Researcher: The surface our nanobody covers on the growth inhibitor PemK, from Arcobacteraceae, is mostly strands, with hydrophobic and aromatic side chains lying among aspartates.

The target is: MNILQYNIYTFNSENSEEMIYAVVLSPNEMNEVLKTVIVAPLCNQCDITPTTFLIDDITRVRLDQITTIEKINVDNYIAKINDSQIQKIKNTLDEMLIK

The starting binder is: QVQLQESGGGLVQPGGSLRLSCAASGSISSRTVRGWYRQAPGKQRELVAAIASDDRTQYADSVKGRFTISRDNAKNTVYLQMNSLKPEDTAVYYCTADEFSRMTRYWGQGTQVTVSS

Folding the sequences together gives this model.
């Protein structure tokens, strides 16, 4: 499966009863070559903070919970996020990690 | 609660065709991803095909070019057209609905597909 930056996928977890929903943050050059991808998990019930914010009406991305998942665990494509939310993710990562 | 019911499974000879249907009842949002998984005896369950709410499709490599997923939103039904069936396609086929707004996957009860002479 082609795993693309800023798309949302489900991933299998070691707890096989629950799927991980996550947006891919790693660039496609890494996604093509490495065994892993870097993701931010999604949630519906977590608090809004400067690093956790809405990407649609109810779904939030947790940028403070960035993690690495093996590509073999990818399950399915769900959706892609829009350009304005991509820009907000980029700006937030800049503030958290670069500046 | 969402309930899913598969139909259309059965016994077919190699090279034959089947069309599976999966009707959904209950509240299903427009952002639901619909799919088909299969599990053969002694094997792990695997994705066969899925269709996202934006109509992007995904297929297992083993079925590309032979299987086609489609949906009819007016009937809340997804279909899996399976052509050029092989003995390796023998499995229980489960339909799914990933209700993204609740981060929950619903499963049907499964329908048996057997490809044998």
């Amino acid at each position: 499966m082609n795993i693309l930056q800023y798309n949302i996928y489900t991933f299998n977890s070691e707890n096989s009863e629950e799927m991980i929903y996550a947006v891919v943050l790693s660039p496609n050059e890494m996604n093509e070559v490495l065994k892993t991808v870097i993701v931010a998990p999604l949630c519906n019930q977590c608090d809004i903070t400067p690093t956790t914010f809405l990407i649609d009406d109810i779904t939030r991305v947790r940028l403070d919970q960035i993690t690495t998942i093996e590509k073999i665990n990818v399950d399915n494509y769900i959706a892609k996020i829009n350009d304005s939310q991509i820009q907000k993710i980029k700006n937030t990562l800049d503030e958290m990690l670069i500046k | 609660q969402v309930q899913l019911q598969e139909s259309g499974g059965g016994l077919v000879q190699p090279g034959g065709s089947l069309r599976l249907s999966c009707a959904a009842s209950g509240s299903i949002s427009s952002r639901t991803v619909r799919g088909w998984y299969r599990q053969a005896p002694g094997k792990q369950r695997e994705l066969v095909a899925a269709i996202a709410s934006d109509d992007r499709t995904q297929y297992a490599d083993s079925v590309k070019g032979r299987f086609t997923i489609s949906r009819d939103n007016a009937k809340n039904t997804v279909y899996l057209q399976m052509n050029s069936l092989k003995p390796e396609d023998t499995a229980v086929y489960y339909c799914t609905a990933d209700e993204f707004s609740r981060m929950t996957r619903y499963w049907g009860q499964g329908t048996q597909v057997t490809v044998s002479s």

Modeller: All structures and binding changes here are computed, not measured. Each design makes swaps in the best binder so far, the parent sequence, and is compared with it.

Researcher: Does binding go down after p.Ala52Val in CDR2?

Modeller: Yes, it is predicted to fall. Valine rests against target Tyr77 as alanine does, but binder Asp54 loses its packing and hydrogen bond there, while binder Arg56 gains a bond. The branched side chain may crowd this spot.

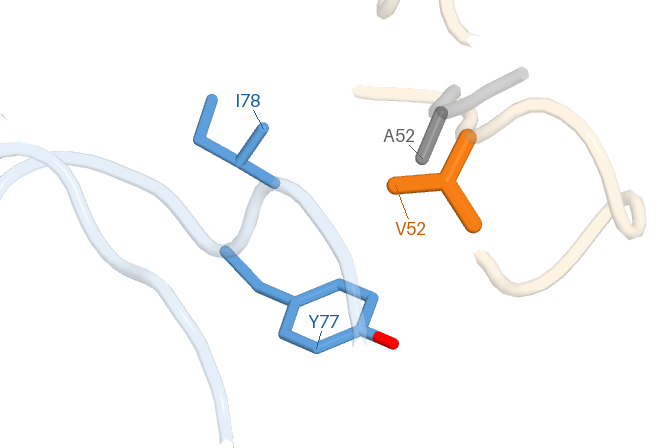
The p.Ala52Val swap beside target Tyr77 and Ile78, with the old side chain gray, the new one orange and target residues blue. These views use one predicted model apiece and draw its polar contacts as dashes; the description keeps to bonds found in a majority of the models.

Researcher: Does p.Arg56Ile, also in CDR2, sacrifice binding strength?

Modeller: No, predicted strength improves, and this becomes the parent sequence. Both residues lie against target Tyr77, but a compact hydrocarbon may suit the ring better. Binder Leu47 and Asp98 also gain packing on target Asn76 and Ile78, respectively.

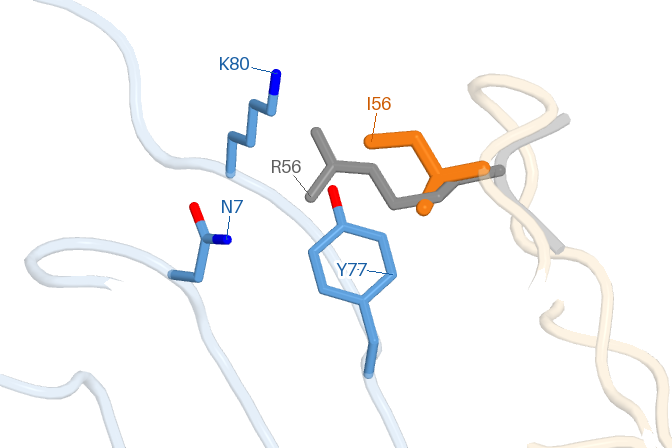
The p.Arg56Ile swap with target Asn7, Tyr77 and Lys80.

Researcher: What happens with p.Ala50Ile/p.Gln58Ile/p.Met103Trp?

Modeller: Predicted binding drops sharply, and no reliable pose emerges. In the parent sequence, Ala50 grazes target Asn76, Gln58 meets target Met1 and Tyr77, and Met103 of CDR3 nestles among target Tyr21, Leu42, Cys43 and Asn44. Extra bulk may not fit, but no single swap can be blamed.

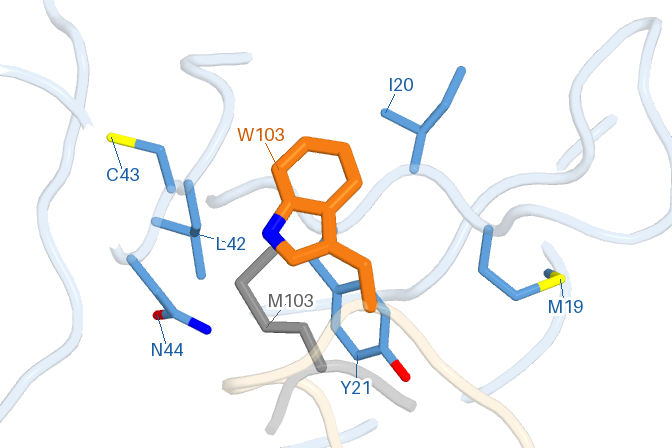
The p.Met103Trp swap with target Tyr21, Leu42, Cys43 and Asn44.

Researcher: Is binding lost with p.Gln58Asn/p.Ser101Arg/p.Thr104Val?

Modeller: No, it is predicted to hold. Arg101 keeps serine's backbone hydrogen bond to target Asn44, adding a salt bridge to target Asp57 and packing on target Ile58. The binder's shorter Asn58 loses target Tyr77, and residue 104 still only brushes target Tyr21. The parent sequence stays.

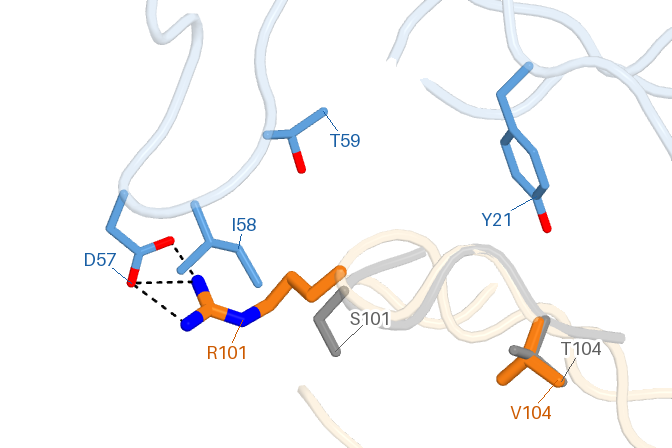
The p.Ser101Arg/p.Thr104Val swaps with target Tyr21, Asp57, Ile58 and Thr59.

Researcher: Does p.Phe100Leu/p.Ser101Arg/p.Thr104Val, all in CDR3, improve binding, or is it a liability?

Modeller: Neither; it is modelled as neutral and is not kept. Leu100 retains target Ile8 and Ile78 but gives up the ring's packing on target Tyr21, Leu42 and Thr59. Its new backbone hydrogen bond to that threonine, and Arg101's salt bridge, may compensate.

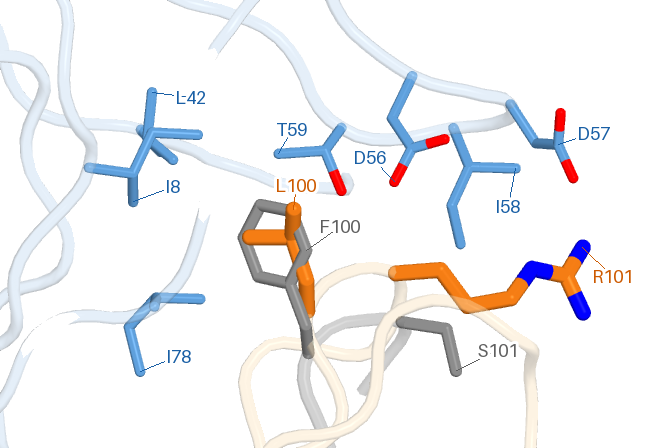
The p.Phe100Leu/p.Ser101Arg swaps with target Ile8, Leu42, Asp57, Thr59 and Ile78.

Researcher: Would p.Val33Leu/p.Ile56Ser/p.Ser101Asp bind less well than the parent sequence?

Modeller: Yes, far less well in the prediction. Leu33 in CDR1 keeps target Ile78 and adds Asn76. However, Ser56 offers target Tyr77 less hydrophobic surface, and Asp101 brings negative charge near target Asp57. Either could hurt, though neither is isolated.

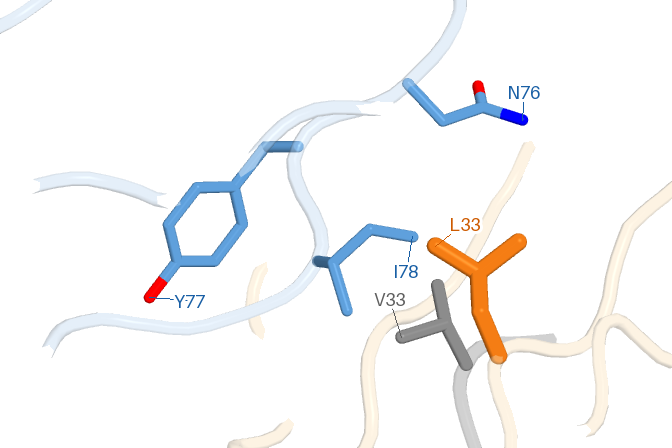
The p.Val33Leu swap with target Asn76, Tyr77 and Ile78.

Researcher: After p.Asp98Thr/p.Ser101Ala/p.Met103Leu, does binding go down?

Modeller: No, computed binding stays level, so the parent sequence stands. Residue 98 shifts its packing from target Ile78 to Tyr21. Ala101 keeps the bond to target Asn44, which needs only backbone, and Leu103 covers the same residues as the similarly hydrophobic methionine.

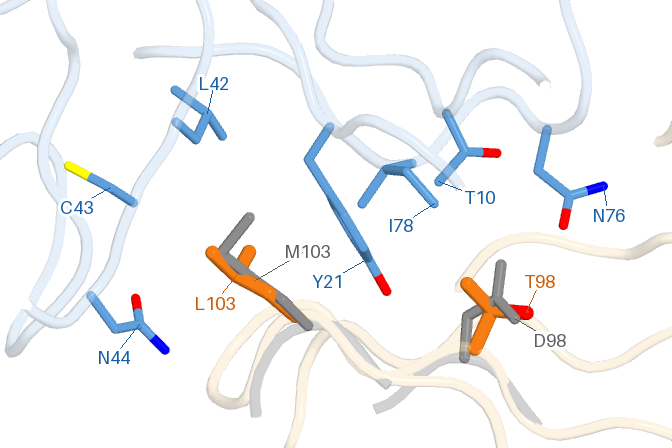
The p.Asp98Thr/p.Met103Leu swaps with target Tyr21, Leu42, Cys43, Asn44 and Ile78.

Researcher: Does p.Ser101Arg alone sacrifice strength?

Modeller: No, predicted strength is preserved, though the swap is not adopted. Arginine pairs with target Asp57 and leans on target Ile58, but binder Arg31 loses its salt bridge to target Asp56, perhaps cancelling the gain.

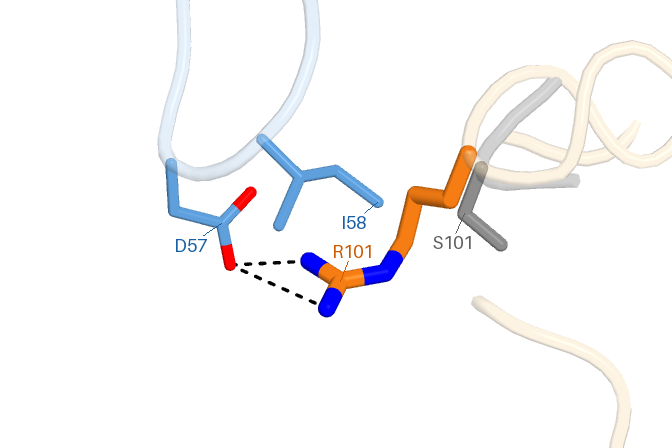
The p.Ser101Arg swap with target Asp57 and Ile58.

Researcher: What happens to binding with p.Met103Ile/p.Thr104Trp/p.Arg105Tyr?

Modeller: It is expected to fall steeply, with no dependable pose. Tyrosine cannot reproduce Arg105's salt bridge to target Asp75, while branched Ile103 and bulky Trp104 might distort CDR3 near target Tyr21. Without a pose, these remain guesses.

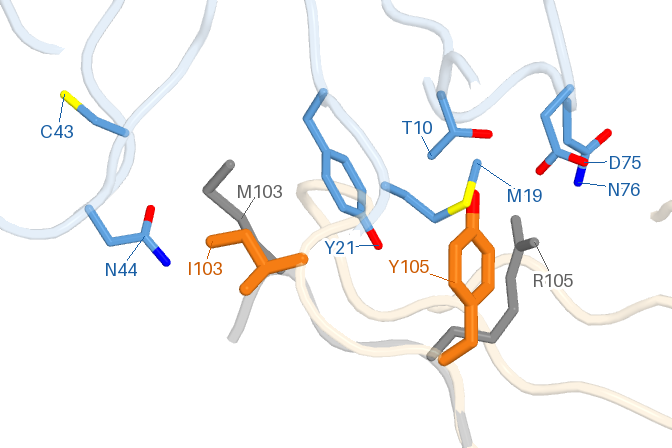
The p.Met103Ile/p.Arg105Tyr swaps laid onto the parent sequence's pose, with target Tyr21, Cys43, Asn44 and Asp75.

Researcher: Is binding lost with p.Ser30Gly/p.Ser101Arg/p.Thr104Val?

Modeller: No, a gain is predicted, making this the parent sequence. Arg101 pairs with target Asp57, while binder Arg31 keeps its salt bridge and adds a hydrogen bond to the backbone of target Lys80. Residue 30 has no steady contact before or after, and Val104 only skims target Tyr21. Glycine may let CDR1 adjust, but the credit belongs to the combination.

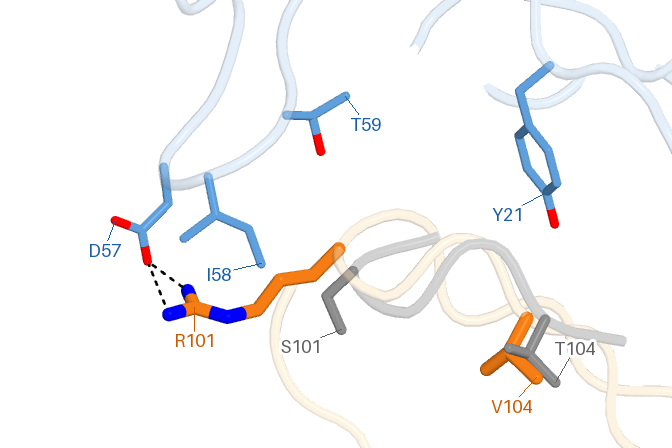
The p.Ser101Arg/p.Thr104Val swaps beside target Tyr21, Asp57, Ile58 and Thr59.

Researcher: Is p.Gln58Asn by itself an improvement or a liability?

Modeller: Neither, by prediction, so the parent sequence stays. The shorter amide keeps target Met1 and releases target Tyr77, suggesting that this particular contact with the ring matters little.

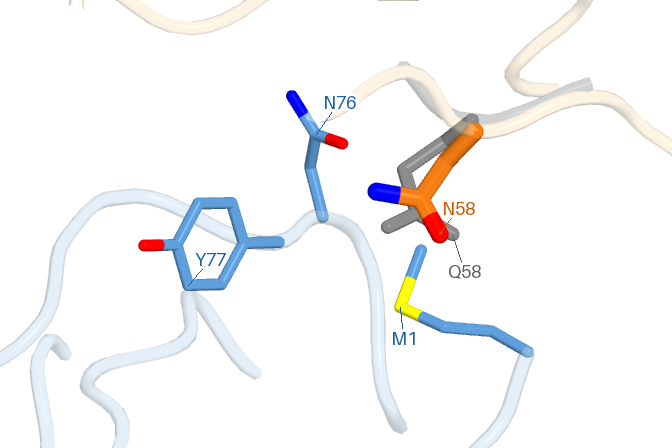
The p.Gln58Asn swap with target Met1, Asn76 and Tyr77.

Researcher: Would p.Val33Ile/p.Asp54Ile/p.Asp98Met bind less well?

Modeller: Yes, modelled binding is far weaker, and the binder cannot be placed reliably. Ile54 cannot make aspartate's hydrogen bond to target Tyr77. Binder Val33 and Asp98 both already touch target Ile78, so enlarging them together may crowd it.

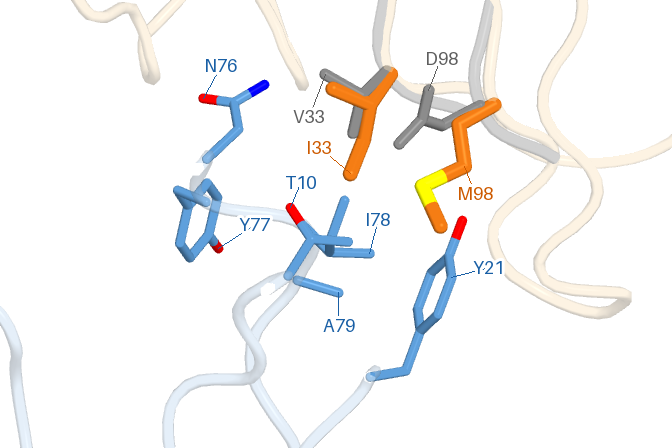
The p.Val33Ile/p.Asp98Met swaps laid onto the parent sequence's pose, with target Tyr21, Tyr77 and Ile78.

Researcher: Does binding drop after p.Gln58Asn/p.Phe100Leu/p.Met103Leu?

Modeller: No, it is predicted to rise, and this becomes the parent sequence. Asn58 keeps target Met1. Leu100 trades some ring packing for a backbone hydrogen bond to target Thr59, which Leu103 also reaches. Target Tyr21, released by residue 100, now hydrogen-bonds to binder Asp98 and the backbone of binder Val104. Each swap appears earlier in a neutral design, so the benefit seems to depend on context.

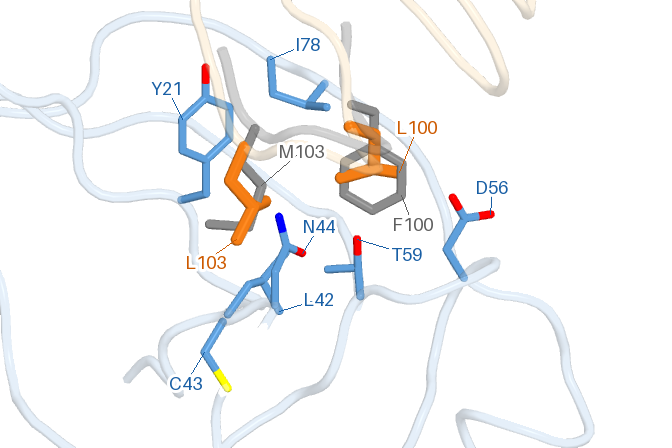
The p.Phe100Leu/p.Met103Leu swaps with target Tyr21, Leu42, Asp56, Thr59 and Ile78.

Researcher: Does p.Leu100Trp sacrifice binding strength?

Modeller: Yes, computed strength falls. Tryptophan reaches target Tyr21, Leu42 and Ala79, but loses leucine's contact with target Asp56 and backbone bond to target Thr59. Binder Leu103 also leaves that threonine. The large ring may push the loop out of position despite touching more.

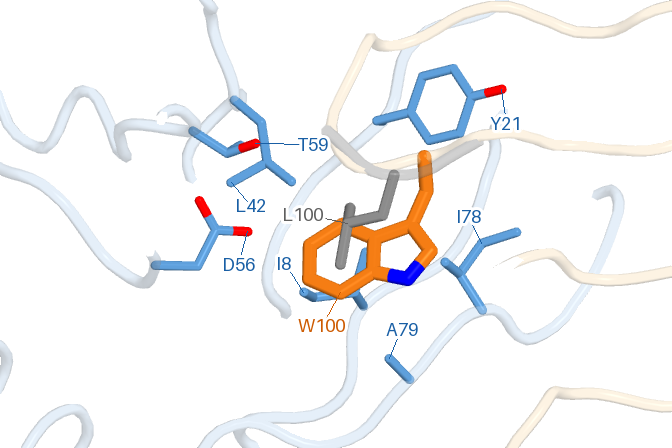
The p.Leu100Trp swap with target Ile8, Tyr21, Leu42, Thr59, Ile78 and Ala79.

Researcher: What happens with p.Thr32Val/p.Arg101Ala/p.Leu103Gln?

Modeller: Binding is expected to go down. Ala101 forfeits the salt bridge to target Asp57. Polar Gln103 bonds to the backbone of target Cys43 but stops packing against target Asn44 and Thr59. Residue 32 makes no lasting contact either way, and this design cannot separate the effects.

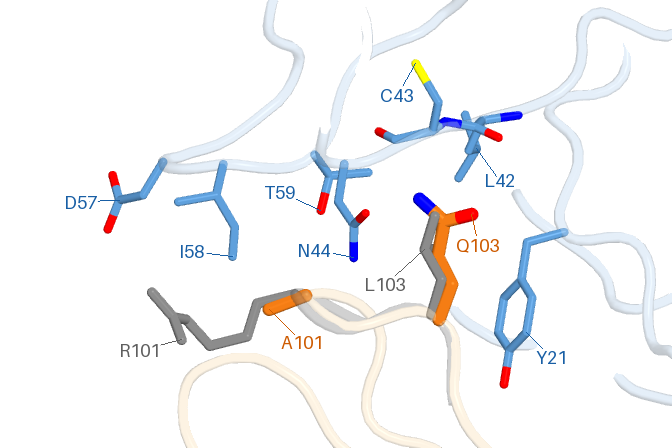
The p.Arg101Ala/p.Leu103Gln swaps with target Cys43, Asn44, Asp57 and Thr59.

Researcher: Is binding lost with p.Arg31Ile/p.Val33Ala/p.Arg101Ser?

Modeller: No, it is preserved in the prediction, and the parent sequence stays. Ala33 still touches target Ile78, and Ser101 keeps a backbone bond to target Thr59, but the salt bridges to target Asp56 and Asp57 vanish. The contacts don't explain why that costs so little.

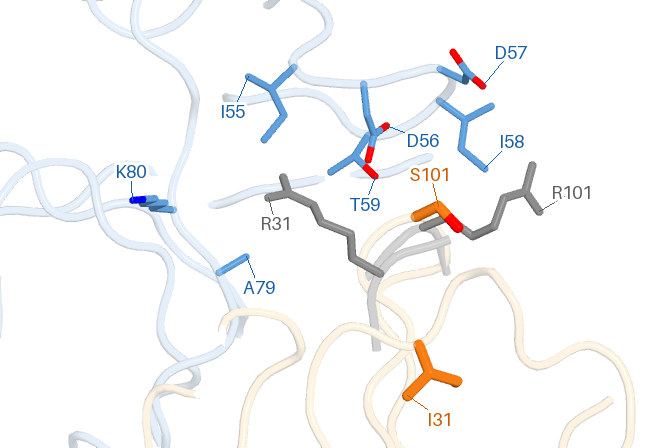
The p.Arg31Ile/p.Arg101Ser swaps with target Asp56, Asp57, Thr59 and Lys80.

Researcher: Does p.Ile56Met/p.Asn58Ile/p.Arg105Phe improve binding, or is it a liability?

Modeller: It is predicted to be a severe liability, with no trustworthy pose. Phenylalanine cannot supply Arg105's salt bridge to target Asp75 or its hydrogen bond to target Thr10, and the CDR2 swaps may disturb packing on target Tyr77 and Met1. The cause is not isolated.

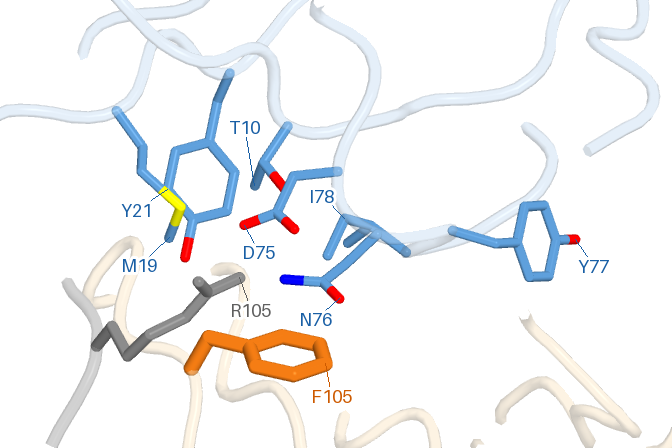
The p.Arg105Phe swap with target Thr10, Met19, Tyr21 and Asp75.

Researcher: Would p.Leu103Gln alone bind less well than the parent sequence?

Modeller: Yes, less well by prediction. Glutamine hydrogen-bonds to target Asn44 but loses leucine's packing there and on target Thr59, and binder Leu100 loses its backbone bond to that threonine. The amide probably repays too little of the cost of leaving water for this largely hydrophobic patch, which could also explain the loss in the earlier design containing it.

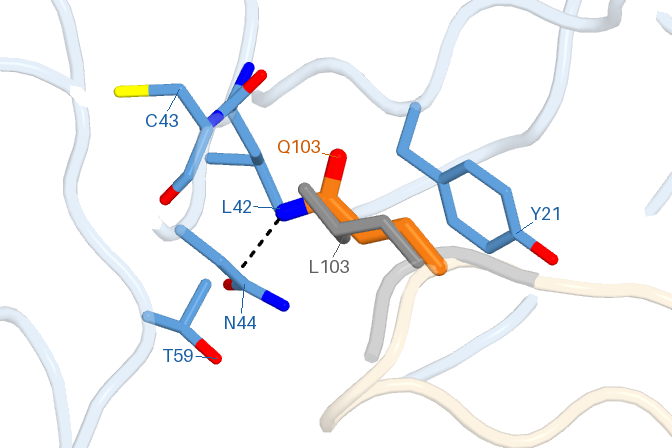
The p.Leu103Gln swap with target Tyr21, Leu42, Cys43, Asn44 and Thr59.

Researcher: Which design is best overall?

Modeller: The one carrying p.Ser30Gly/p.Arg56Ile/p.Gln58Asn/p.Phe100Leu/p.Ser101Arg/p.Met103Leu/p.Thr104Val, predicted to bind far better than the start, with a confidently modelled interface. Its sequence is: QVQLQESGGGLVQPGGSLRLSCAASGSISGRTVRGWYRQAPGKQRELVAAIASDDITNYADSVKGRFTISRDNAKNTVYLQMNSLKPEDTAVYYCTADELRRLVRYWGQGTQVTVSS

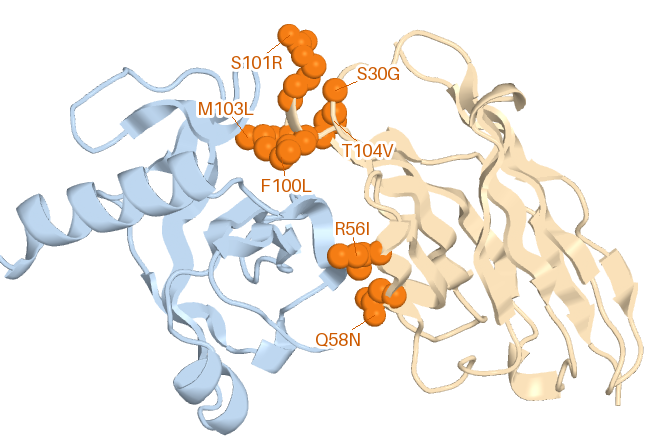
The final complex, with the target pale blue, the binder pale orange and side chains that differ from the start as orange spheres.

Researcher: So what does this target want from a binder?

Modeller: The predictions favor medium-sized hydrophobic side chains: binder Ile56 against target Tyr77, and binder Leu100 and Leu103 together over target Ile8, Ile78, Tyr21 and Leu42, with CDR3 backbone bonds to target Asn44 and Thr59. They favor keeping binder Ala52 small and, less certainly, keeping binder Asp54 and Arg105 as polar partners for target Tyr77 and Asp75. The salt bridges from binder positions 31 and 101 look more dispensable. The predictions disfavor valine at binder position 52, tryptophan at 100, glutamine at 103, and several bulky hydrophobic swaps made at once at the expense of polar contacts.